User: The target is the addiction module toxin RelE from Actinomycetes.

Target sequence: MTWQIELDDDARKALRKLDKPTAQRIVKKLREVEALADPTDMGKPLTANRAGFWVYRVGDYRLVCDIQFGRLVVLVIEVQHRSENYR

Starting antibody Fv, numbered sequentially along each chain: VH: QVQLVQSGAEVKKPGSSVKVSCKASGGTLSNYRVGWVRQAPGQGLEWVGSVKPILGTPNYARKFQGRVTITADKSSNIAYMELTSLRFEDTAVYYCARAGSDRVSIDDLYSSSGMDVWGQGTTVTVSS VL: QSALTQPPSASGSPGQSVTISCTGTYNIIGISDDISWYQQHAGKVPKLMIFEVSNRPSGVPDRFSGSKSGNTASLTVSGLQAEDEADYYCSSYNVFSGKWVFGGGTKLTVL

Folding the sequences together gives this model.
């Protein structure tokens, strides 16, 4: 059994909009997560109103994920940039 | 086949509130964004706001900030839009719509859609 | 007014082609990959015709096409048919803000 990475529509759109080197670094990180026995080893849990979700960091980007242990899926639901330009 | 079914028509007085529901059948809302779009009589489409049910965090058009609350109950597959302090100009048909596509693997980045499934609309009439 | 400007009307005869424009700013149209077009017949709910500038959902005829140049997106309806008579709306979605904007709409008349 191996973990699978899935992307929701917003995450996919965000990756397609990024410059290619940045998108490749994010995909590389997700492939590394996919290869783990336990995907939480590379992630940080979120707290408060986002408790239950996990984040992976790639440069200036954070990947908000739902780790679905029953399905062995890491679902990427949001790609955030640290910059104020995202809100 | 995914369908969005909205609550029935409402007649409201100025200053009151309305809460419209949007229930998905034949599919899920949890991985999608649910948008709310209104259309006043004889007018165009106007985005009110949206929510991504898996996260629960809404986004609102600036015009409605402070008067609208958009929520979702991902377990029951229902989204809600509540608009308060109603005015005559809030008279419109309010649509919910699902935006996005099914989840995809990291190997398939080309699957996408806009607002591909729309509810039947809920007529809200504000009159004294 | 809407941040996306469409002509209020357009017309053509059966078999002709009609192009409807949607003009915005650089940040709303110029750099956006998430531009969609919706068709709405009188008294009906809107229907997605084009997404991501130029893609057609399954079941939408290939005579509907979308494109973008600079800050203007375009919907072209070729081989015009009577049932194409409807209102047409463009929209832009910003994936990072989670916000949508719609154009004011274009009434397409088939002569």
């Amino acid at each position: 059994m191996t973990w699978q990475i899935e992307l929701d529509d917003d995450a996919r759109k965000a990756l397609r909009k990024l410059d290619k080197p940045t998108a490749q670094r994010i995909v590389k990180k997700l492939r590394e997560v996919e290869a783990l026995a336990d995907p939480t080893d590379m992630g940080k849990p979120l707290t408060a109103n986002r408790a239950g979700f996990w984040v992976y960091r790639v440069g200036d980007y954070r990947l908000v994920c739902d780790i679905q242990f029953g399905r062995l899926v890491v679902l990427v639901i949001e790609v955030q940039h640290r910059s104020e330009n995202y809100r | 086949q995914v369908q969005l079914v909205q609550s029935g028509a409402e007649v409201k007085k100025p200053g009151s509130s309305v809460k419209v529901s949007c229930k998905a059948s034949g599919g899920t809302l949890s991985n999608y964004r649910v948008g709310w779009v209104r259309q006043a009589p004889g007018q165009g489409l106007e985005w009110v706001g949206s929510v991504k049910p898996i996260l629960g965090t809404p986004n609102y058009a600036r015009k409605f900030q402070g008067r609208v609350t958009i929520t979702a109950d991902k377990s029951s597959n229902i989204a809600y839009m509540e608009l308060t302090s109603l005015r005559f100009e809030d008279t419109a048909v309010y649509y919910c719509a699902r935006a996005g596509s099914d989840r995809v693997s990291i190997d398939d980045l080309y699957s996408s859609s806009g607002m591909d499934v729309w509810g039947q609309g809920t007529t809200v009439t504000v009159s004294s | 007014q809407s941040a996306l400007t469409q002509p209020p009307s357009a017309s053509g005869s059966p078999g002709q082609s009609v192009t409807i424009s949607c003009t915005g700013t650089y940040n709303i149209i110029g750099i956006s990959d998430d531009i969609s077009w919706y068709q709405q017949h009188a008294g009906k709910v809107p229907k997605l015709m084009i997404f991501e500038v130029s893609n057609r959902p399954s079941g939408v005829p290939d005579r509907f096409s979308g494109s973008k140049s600079g800050n203007t997106a375009s919907l072209t309806v070729s081989g015009l048919q009577a049932e194409d008579e409807a209102d047409y709306y463009c929209s832009s979605y910003n994936v990072f803000s989670g916000k949508w904007v719609f154009g004011g709409g274009t009434k397409l008349t088939v002569l």

The binding effects and structures here are model predictions, so experiments might show something different.

In round 1, what does H:Ile106→Thr do?

Advisor: It is predicted to diminish binding sharply. H:Ile106, in CDR-H3, rests against the target's Ile5, Val27 and Leu30, a hydrophobic patch between a strand and a helix. Threonine yields no reliable pose, probably because it is too small and polar to cover that patch.

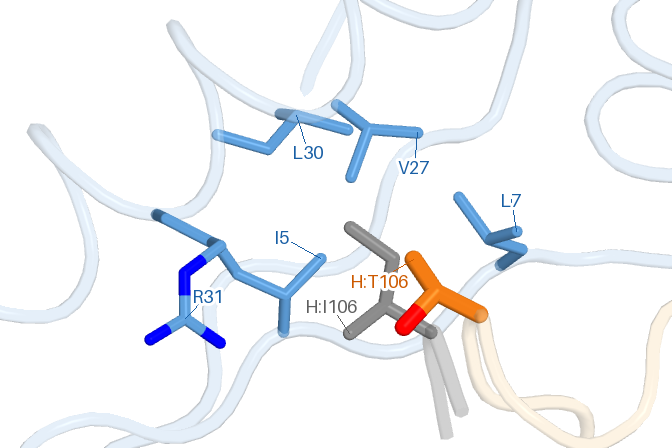
H:Ile106→Thr near Ile5, Val27 and Leu30, with the old side chain gray, the new one orange and target residues (always unprefixed) blue. Dashes in these pictures mark polar contacts in a single prediction; the text goes by what most predictions agree on, which may be fewer bonds.

User: Round 2 tries L:Asp34→Ile. How does it fare?

Advisor: Predicted binding is reduced. This CDR-L1 aspartate lies against the target's helical Lys13 and forms a salt bridge with it. Isoleucine cannot pair with that charge, which may be why the model no longer settles on a binding mode.

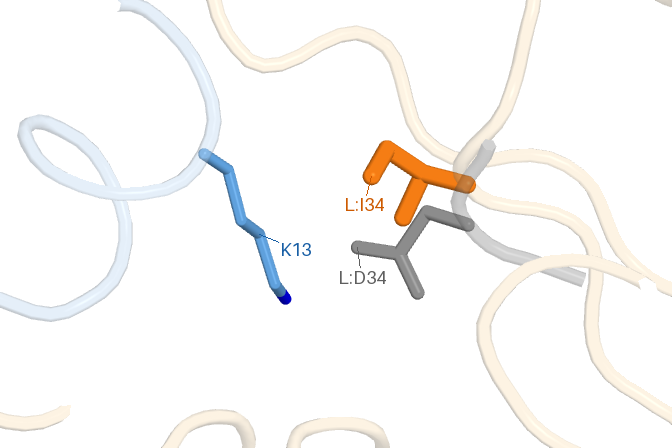
L:Asp34→Ile beside the target's Lys13.

User: What about H:Ser112→Asp in round 3?

Advisor: It ranks worse. The CDR-H3 serine hydrogen-bonds to the target's Asp9 and Arg12. The variant's placement is uncertain, but a carboxylate beside Asp9 plausibly brings repulsion that Arg12 cannot offset.

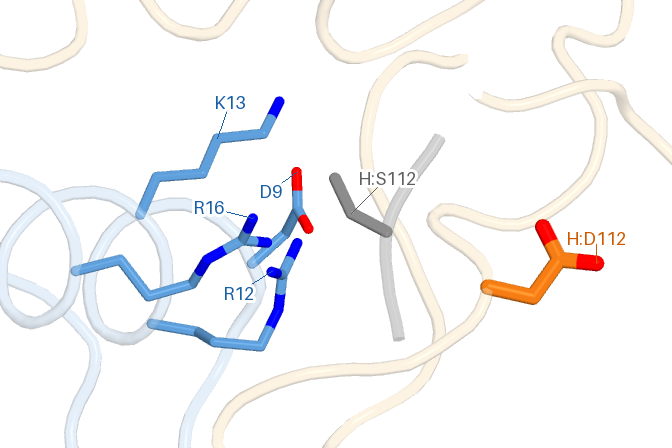
H:Ser112→Asp, overlaid on the earlier design's pose, with Asp9 and Arg12.

User: And L:Lys99→Tyr in round 4?

Advisor: Predicted binding is essentially unchanged. The CDR-L3 lysine sits near a like charge, the target's terminal Arg87, which tyrosine only grazes. H:Leu109 also loses its packing on Arg16. Removing this peripheral charge brings no net gain, so the starting design remains the running best.

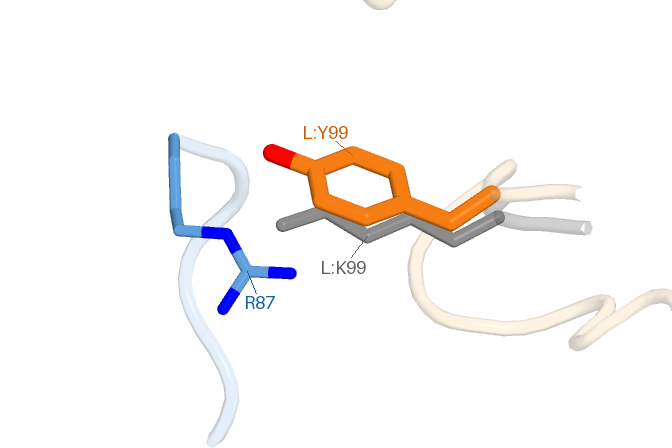
L:Lys99→Tyr next to the target's Arg87.

User: Round 5 is L:Gly98→Phe. What happens?

Advisor: This is expected to enhance affinity, and it becomes the running best. The CDR-L3 glycine has no lasting target contact, whereas phenylalanine packs against Asp10 on the helix and Glu78 on a strand. The added surface apparently outweighs two losses: H:Lys52's hydrogen bond to the Ile77 backbone and H:Arg103's packing on Glu6.

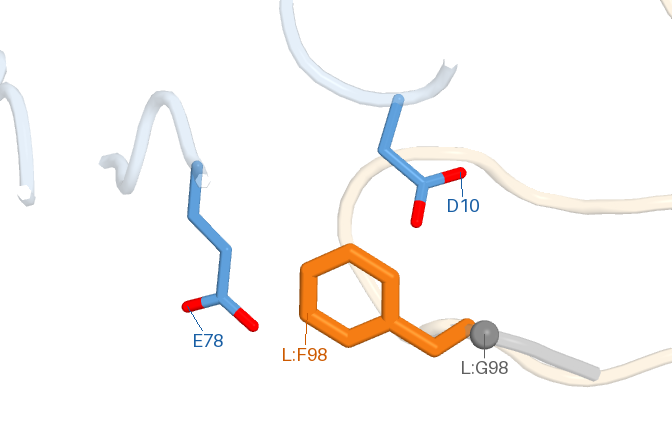
L:Gly98→Phe with the target's Asp10 and Glu78.

User: How does round 6, H:Lys52→Gly + L:Ser32→Lys, compare?

Advisor: It ranks far worse than the running best, with no dependable pose. Glycine removes the salt bridges from H:Lys52, in CDR-H2, to the target's Asp8 and Asp10. L:Ser32 only brushes Lys17, where a lysine would add a like charge. The lost bridges seem the likelier cause, but the substitutions are not separated.

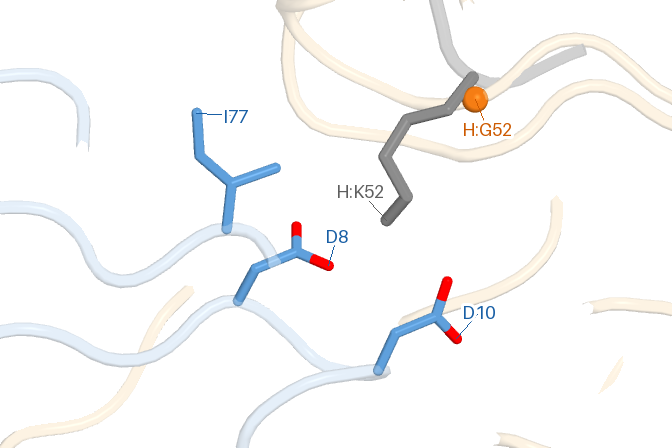
H:Lys52→Gly near the target's Asp8, Asp10 and Ile77.

User: For round 7, what of H:Ser111→Arg + L:Asp34→Arg?

Advisor: A large drop in affinity is expected, and the complex cannot be modelled with confidence. H:Ser111 lightly touches the target's Arg12 and Arg16, while L:Asp34 pairs with Lys13. Both arginines would face this basic stretch of helix, so repulsion and the lost salt bridge could each contribute.

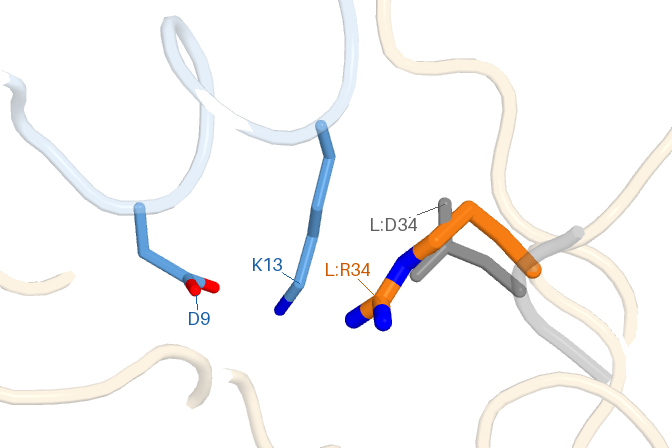
L:Asp34→Arg with the target's Asp9 and Lys13.

User: Round 8 combines H:Lys52→Arg + H:Ile106→Trp. What is the result?

Advisor: Predicted binding is greatly reduced, and no trustworthy pose emerges. Arginine keeps the charge that pairs with the target's Asp8 and Asp10 but alters its geometry. Tryptophan may be too bulky where isoleucine fits against Ile5, Val27 and Leu30. Either could be responsible.

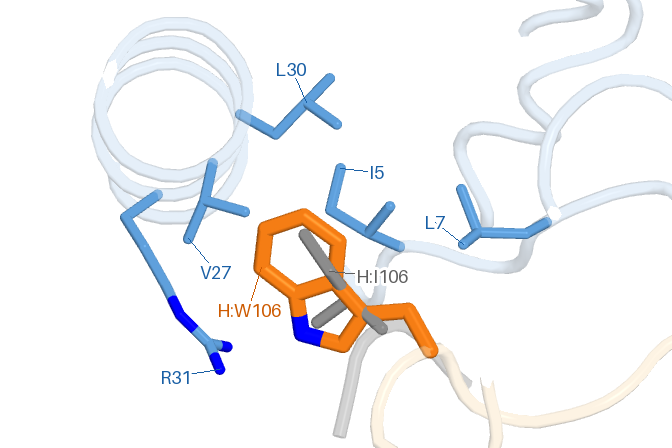
H:Ile106→Trp among the target's Ile5, Val27 and Leu30.

User: What does H:Arg103→Lys do in round 9?

Advisor: It ranks about the same and is not kept. The CDR-H3 arginine packs on the target's Leu75 but lies near the like-charged Arg71. Lysine makes only glancing contact with Leu7 and Arg12, suggesting that arginine contributes little overall.

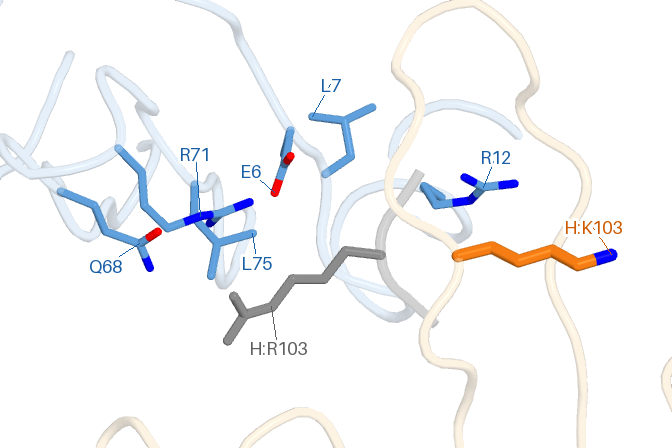
H:Arg103→Lys with the target's Leu7, Arg12, Arg71 and Leu75.

User: And round 10, H:Tyr110→Phe + L:Phe96→Tyr?

Advisor: The pair is predicted to diminish binding severely, leaving the pose unresolved. H:Tyr110 leans on the target's Arg16, and L:Phe96 nestles against Ala14, Lys17, Leu18 and Tyr86. One ring loses a hydroxyl and the other gains one. Burying a new polar group at L:96 could be costly, though neither substitution is tested alone.

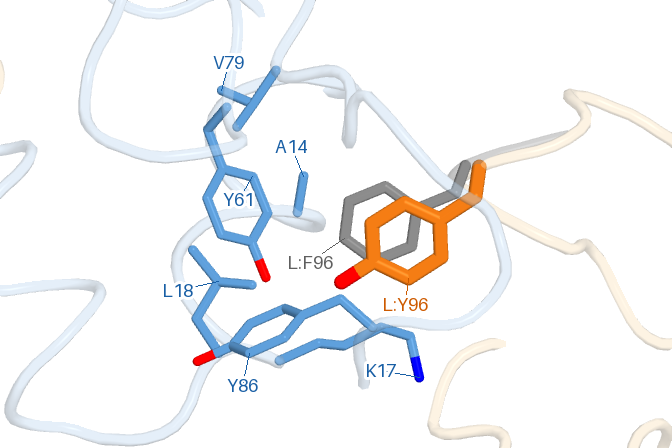
L:Phe96→Tyr near the target's Ala14, Lys17, Leu18 and Tyr86.

User: Round 11 has H:Ile54→Val + H:Asp108→Leu. How does it rank?

Advisor: It ranks worse, without a convincing pose. H:Ile54, in CDR-H2, packs on the target's Phe53 and Ile77, which the shorter valine may reach less well. H:Asp108 only skims Arg12, but leucine there changes the charge and perhaps the shape of CDR-H3. Their shares of the loss are unknown.

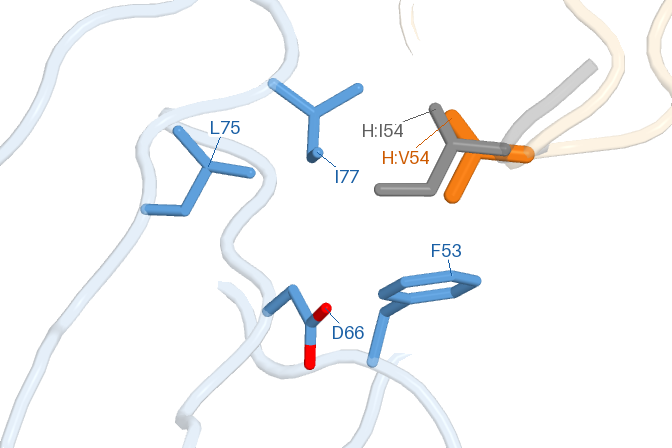
H:Ile54→Val beside the target's Phe53 and Ile77.

User: What happens with L:Val95→Tyr in round 12?

Advisor: It is expected to reduce affinity substantially. This CDR-L3 valine fits against the target's helix at Asp10, Lys13 and Ala14. With tyrosine the model finds no clear docking arrangement, suggesting too little room for a large ring.

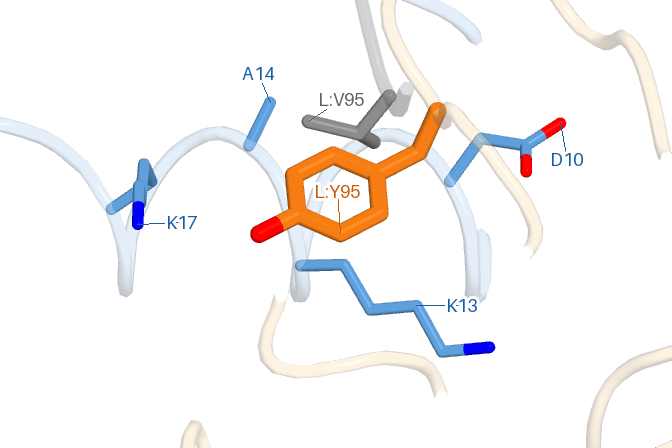
L:Val95→Tyr against the target's Asp10, Lys13 and Ala14.

User: And L:Asn94→His in round 13?

Advisor: Predicted binding holds steady. The CDR-L3 asparagine grazes the target's Tyr86 and Arg87, and histidine grazes Glu84 instead. Packing appears between H:Arg103 and Glu6, L:Tyr93 and Lys13, and L:Phe96 and Glu84, yet brings no net benefit. The running best stays.

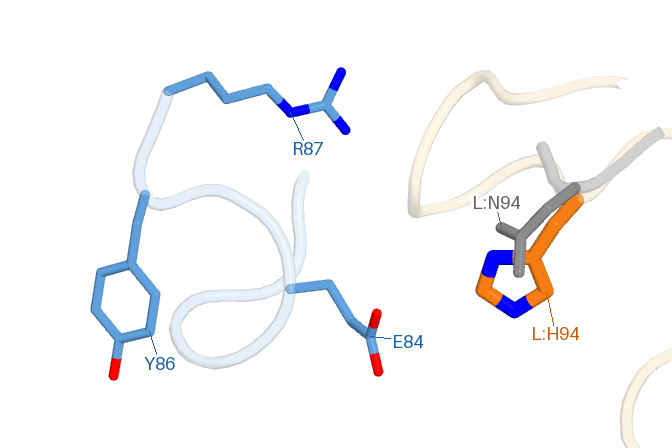
L:Asn94→His near the target's Glu84, Tyr86 and Arg87.

User: Round 14 tries H:Arg103→Tyr. What is the outcome?

Advisor: Predicted binding is improved, making this the running best. Tyrosine keeps the contact with the target's Leu75, adds packing on Leu7 and Asp8, and removes the positive charge near Arg71. H:Ile106 gains contact with Leu7, while H:Val104 loses its packing on Arg12. Since lysine makes no difference here, a neutral ring seems to suit this surface better than a flexible cation.

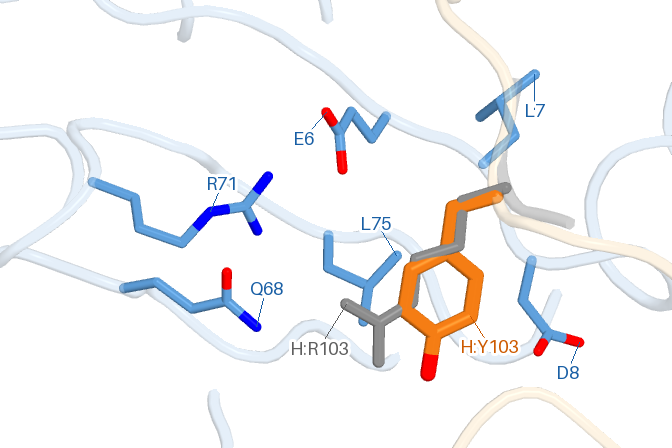
H:Arg103→Tyr with the target's Leu7, Asp8, Arg71 and Leu75.

User: How about H:Ser112→Thr in round 15?

Advisor: It ranks level with the running best, so serine stays. Threonine loses the hydrogen bonds to the target's Asp9 and Arg12. H:Ile106's contact with Leu7 and H:Tyr110's backbone hydrogen bond to Arg12 also disappear. The serine's bonds thus look dispensable, and aspartate's earlier penalty more likely reflects its charge.

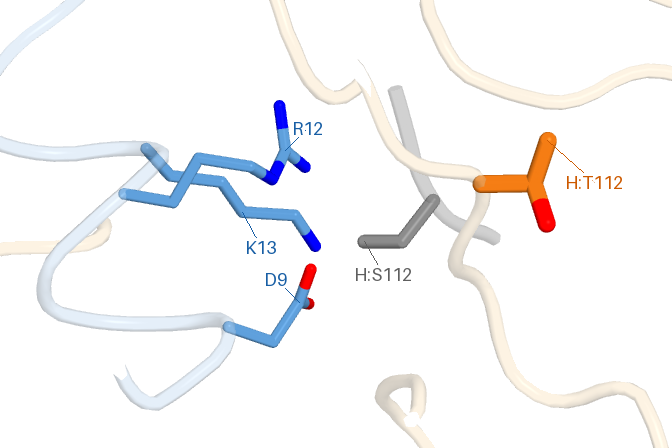
H:Ser112→Thr near the target's Asp9 and Arg12.

User: What does H:Asp108→Asn + H:Ser112→Gly do in round 16?

Advisor: Together they are predicted to boost binding, and both join the running best. Neither residue at H:108 touches the target consistently. Glycine trades the serine's hydrogen bonds for faint contact with Asp9 and Arg12, and L:Glu52 now lies near the like-charged Asp9. These contacts do not explain the gain. A change in CDR-H3's shape or charge might, but neither substitution can be credited alone.

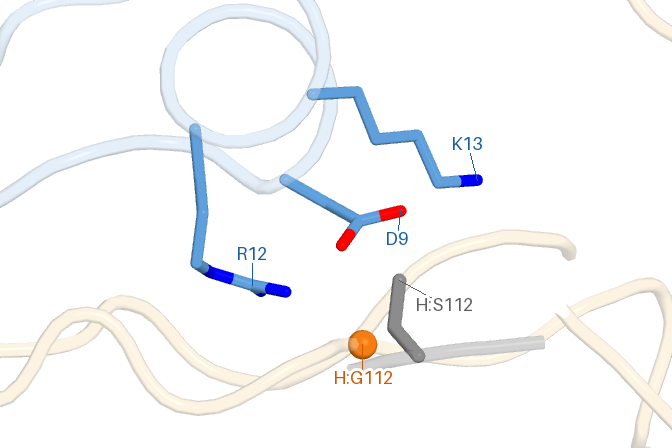
H:Ser112→Gly with the target's Asp9 and Arg12.

User: And round 17, H:Pro53→Val + H:Ala99→Ser?

Advisor: This pair ranks better and is carried forward. H:53 is in CDR-H2 and H:99 in CDR-H3, and neither has a stable target contact before or after. The effect may be indirect, through how the loops are held, and it cannot be assigned to either one.

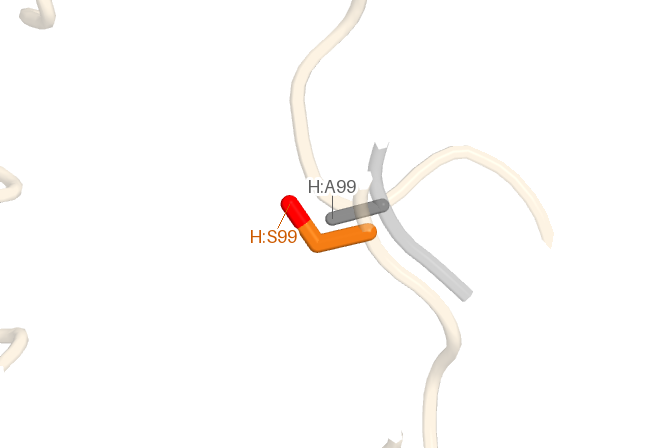
H:Ala99→Ser, with no target residue close enough to be drawn.

User: Which design is best overall, and what does this target want from a binder?

Advisor: The round 17 design ranks far better than the start and has a confidently predicted interface. It carries H:Pro53→Val + H:Ala99→Ser + H:Arg103→Tyr + H:Asp108→Asn + H:Ser112→Gly + L:Gly98→Phe.

Its sequence: VH: QVQLVQSGAEVKKPGSSVKVSCKASGGTLSNYRVGWVRQAPGQGLEWVGSVKVILGTPNYARKFQGRVTITADKSSNIAYMELTSLRFEDTAVYYCARSGSDYVSIDNLYSGSGMDVWGQGTTVTVSS VL: QSALTQPPSASGSPGQSVTISCTGTYNIIGISDDISWYQQHAGKVPKLMIFEVSNRPSGVPDRFSGSKSGNTASLTVSGLQAEDEADYYCSSYNVFSFKWVFGGGTKLTVL

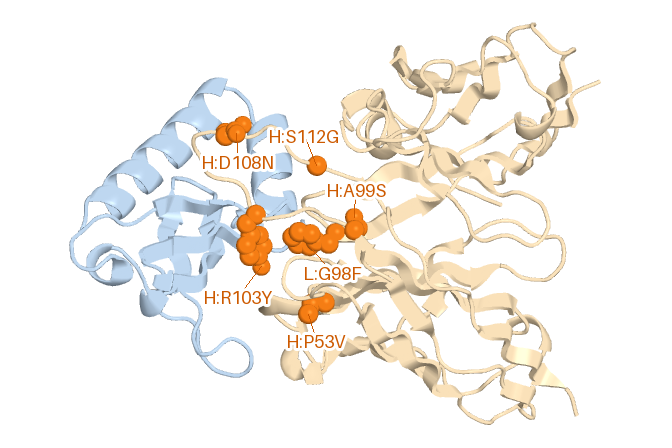
The final complex, with the target pale blue, the binder pale orange and side chains that differ from the start as orange spheres.

The predictions favor nonpolar side chains of the right size: isoleucine at H:106 for the target's Ile5, Val27 and Leu30, and a compact valine at L:95 against the helix. H:Ile54 and H:Leu55 cover Phe53 and Ile77, while L:Phe96 covers Ala14, Lys17 and Leu18. Aromatic rings help at L:98, over Asp10 and Glu78, and at H:103, along Leu7, Asp8 and Leu75. H:Val104 and H:Ile106 also hold the target's first strand through backbone hydrogen bonds.

Around this packing, the models favor complementary charges. H:Arg33 and H:Lys52 meet the acidic cluster of Asp8, Asp10 and Glu78, while L:Asp34 pairs with Lys13, L:Glu52 with Arg12 and Arg16, and H:Asp107 with Arg31. Of these, only L:Asp34 is tested by a single substitution. H:112 accepts small neutral residues, and the peripheral L:94 and L:99 tolerate the replacements tried.

The predictions argue against a small polar residue at H:106, a large ring at L:95, an acid at H:112 and losing the acid at L:34. On the weaker evidence of paired substitutions, they also discourage altering H:Lys52, H:Ile54 or L:Phe96, or pointing positive charges at the target's basic helix face.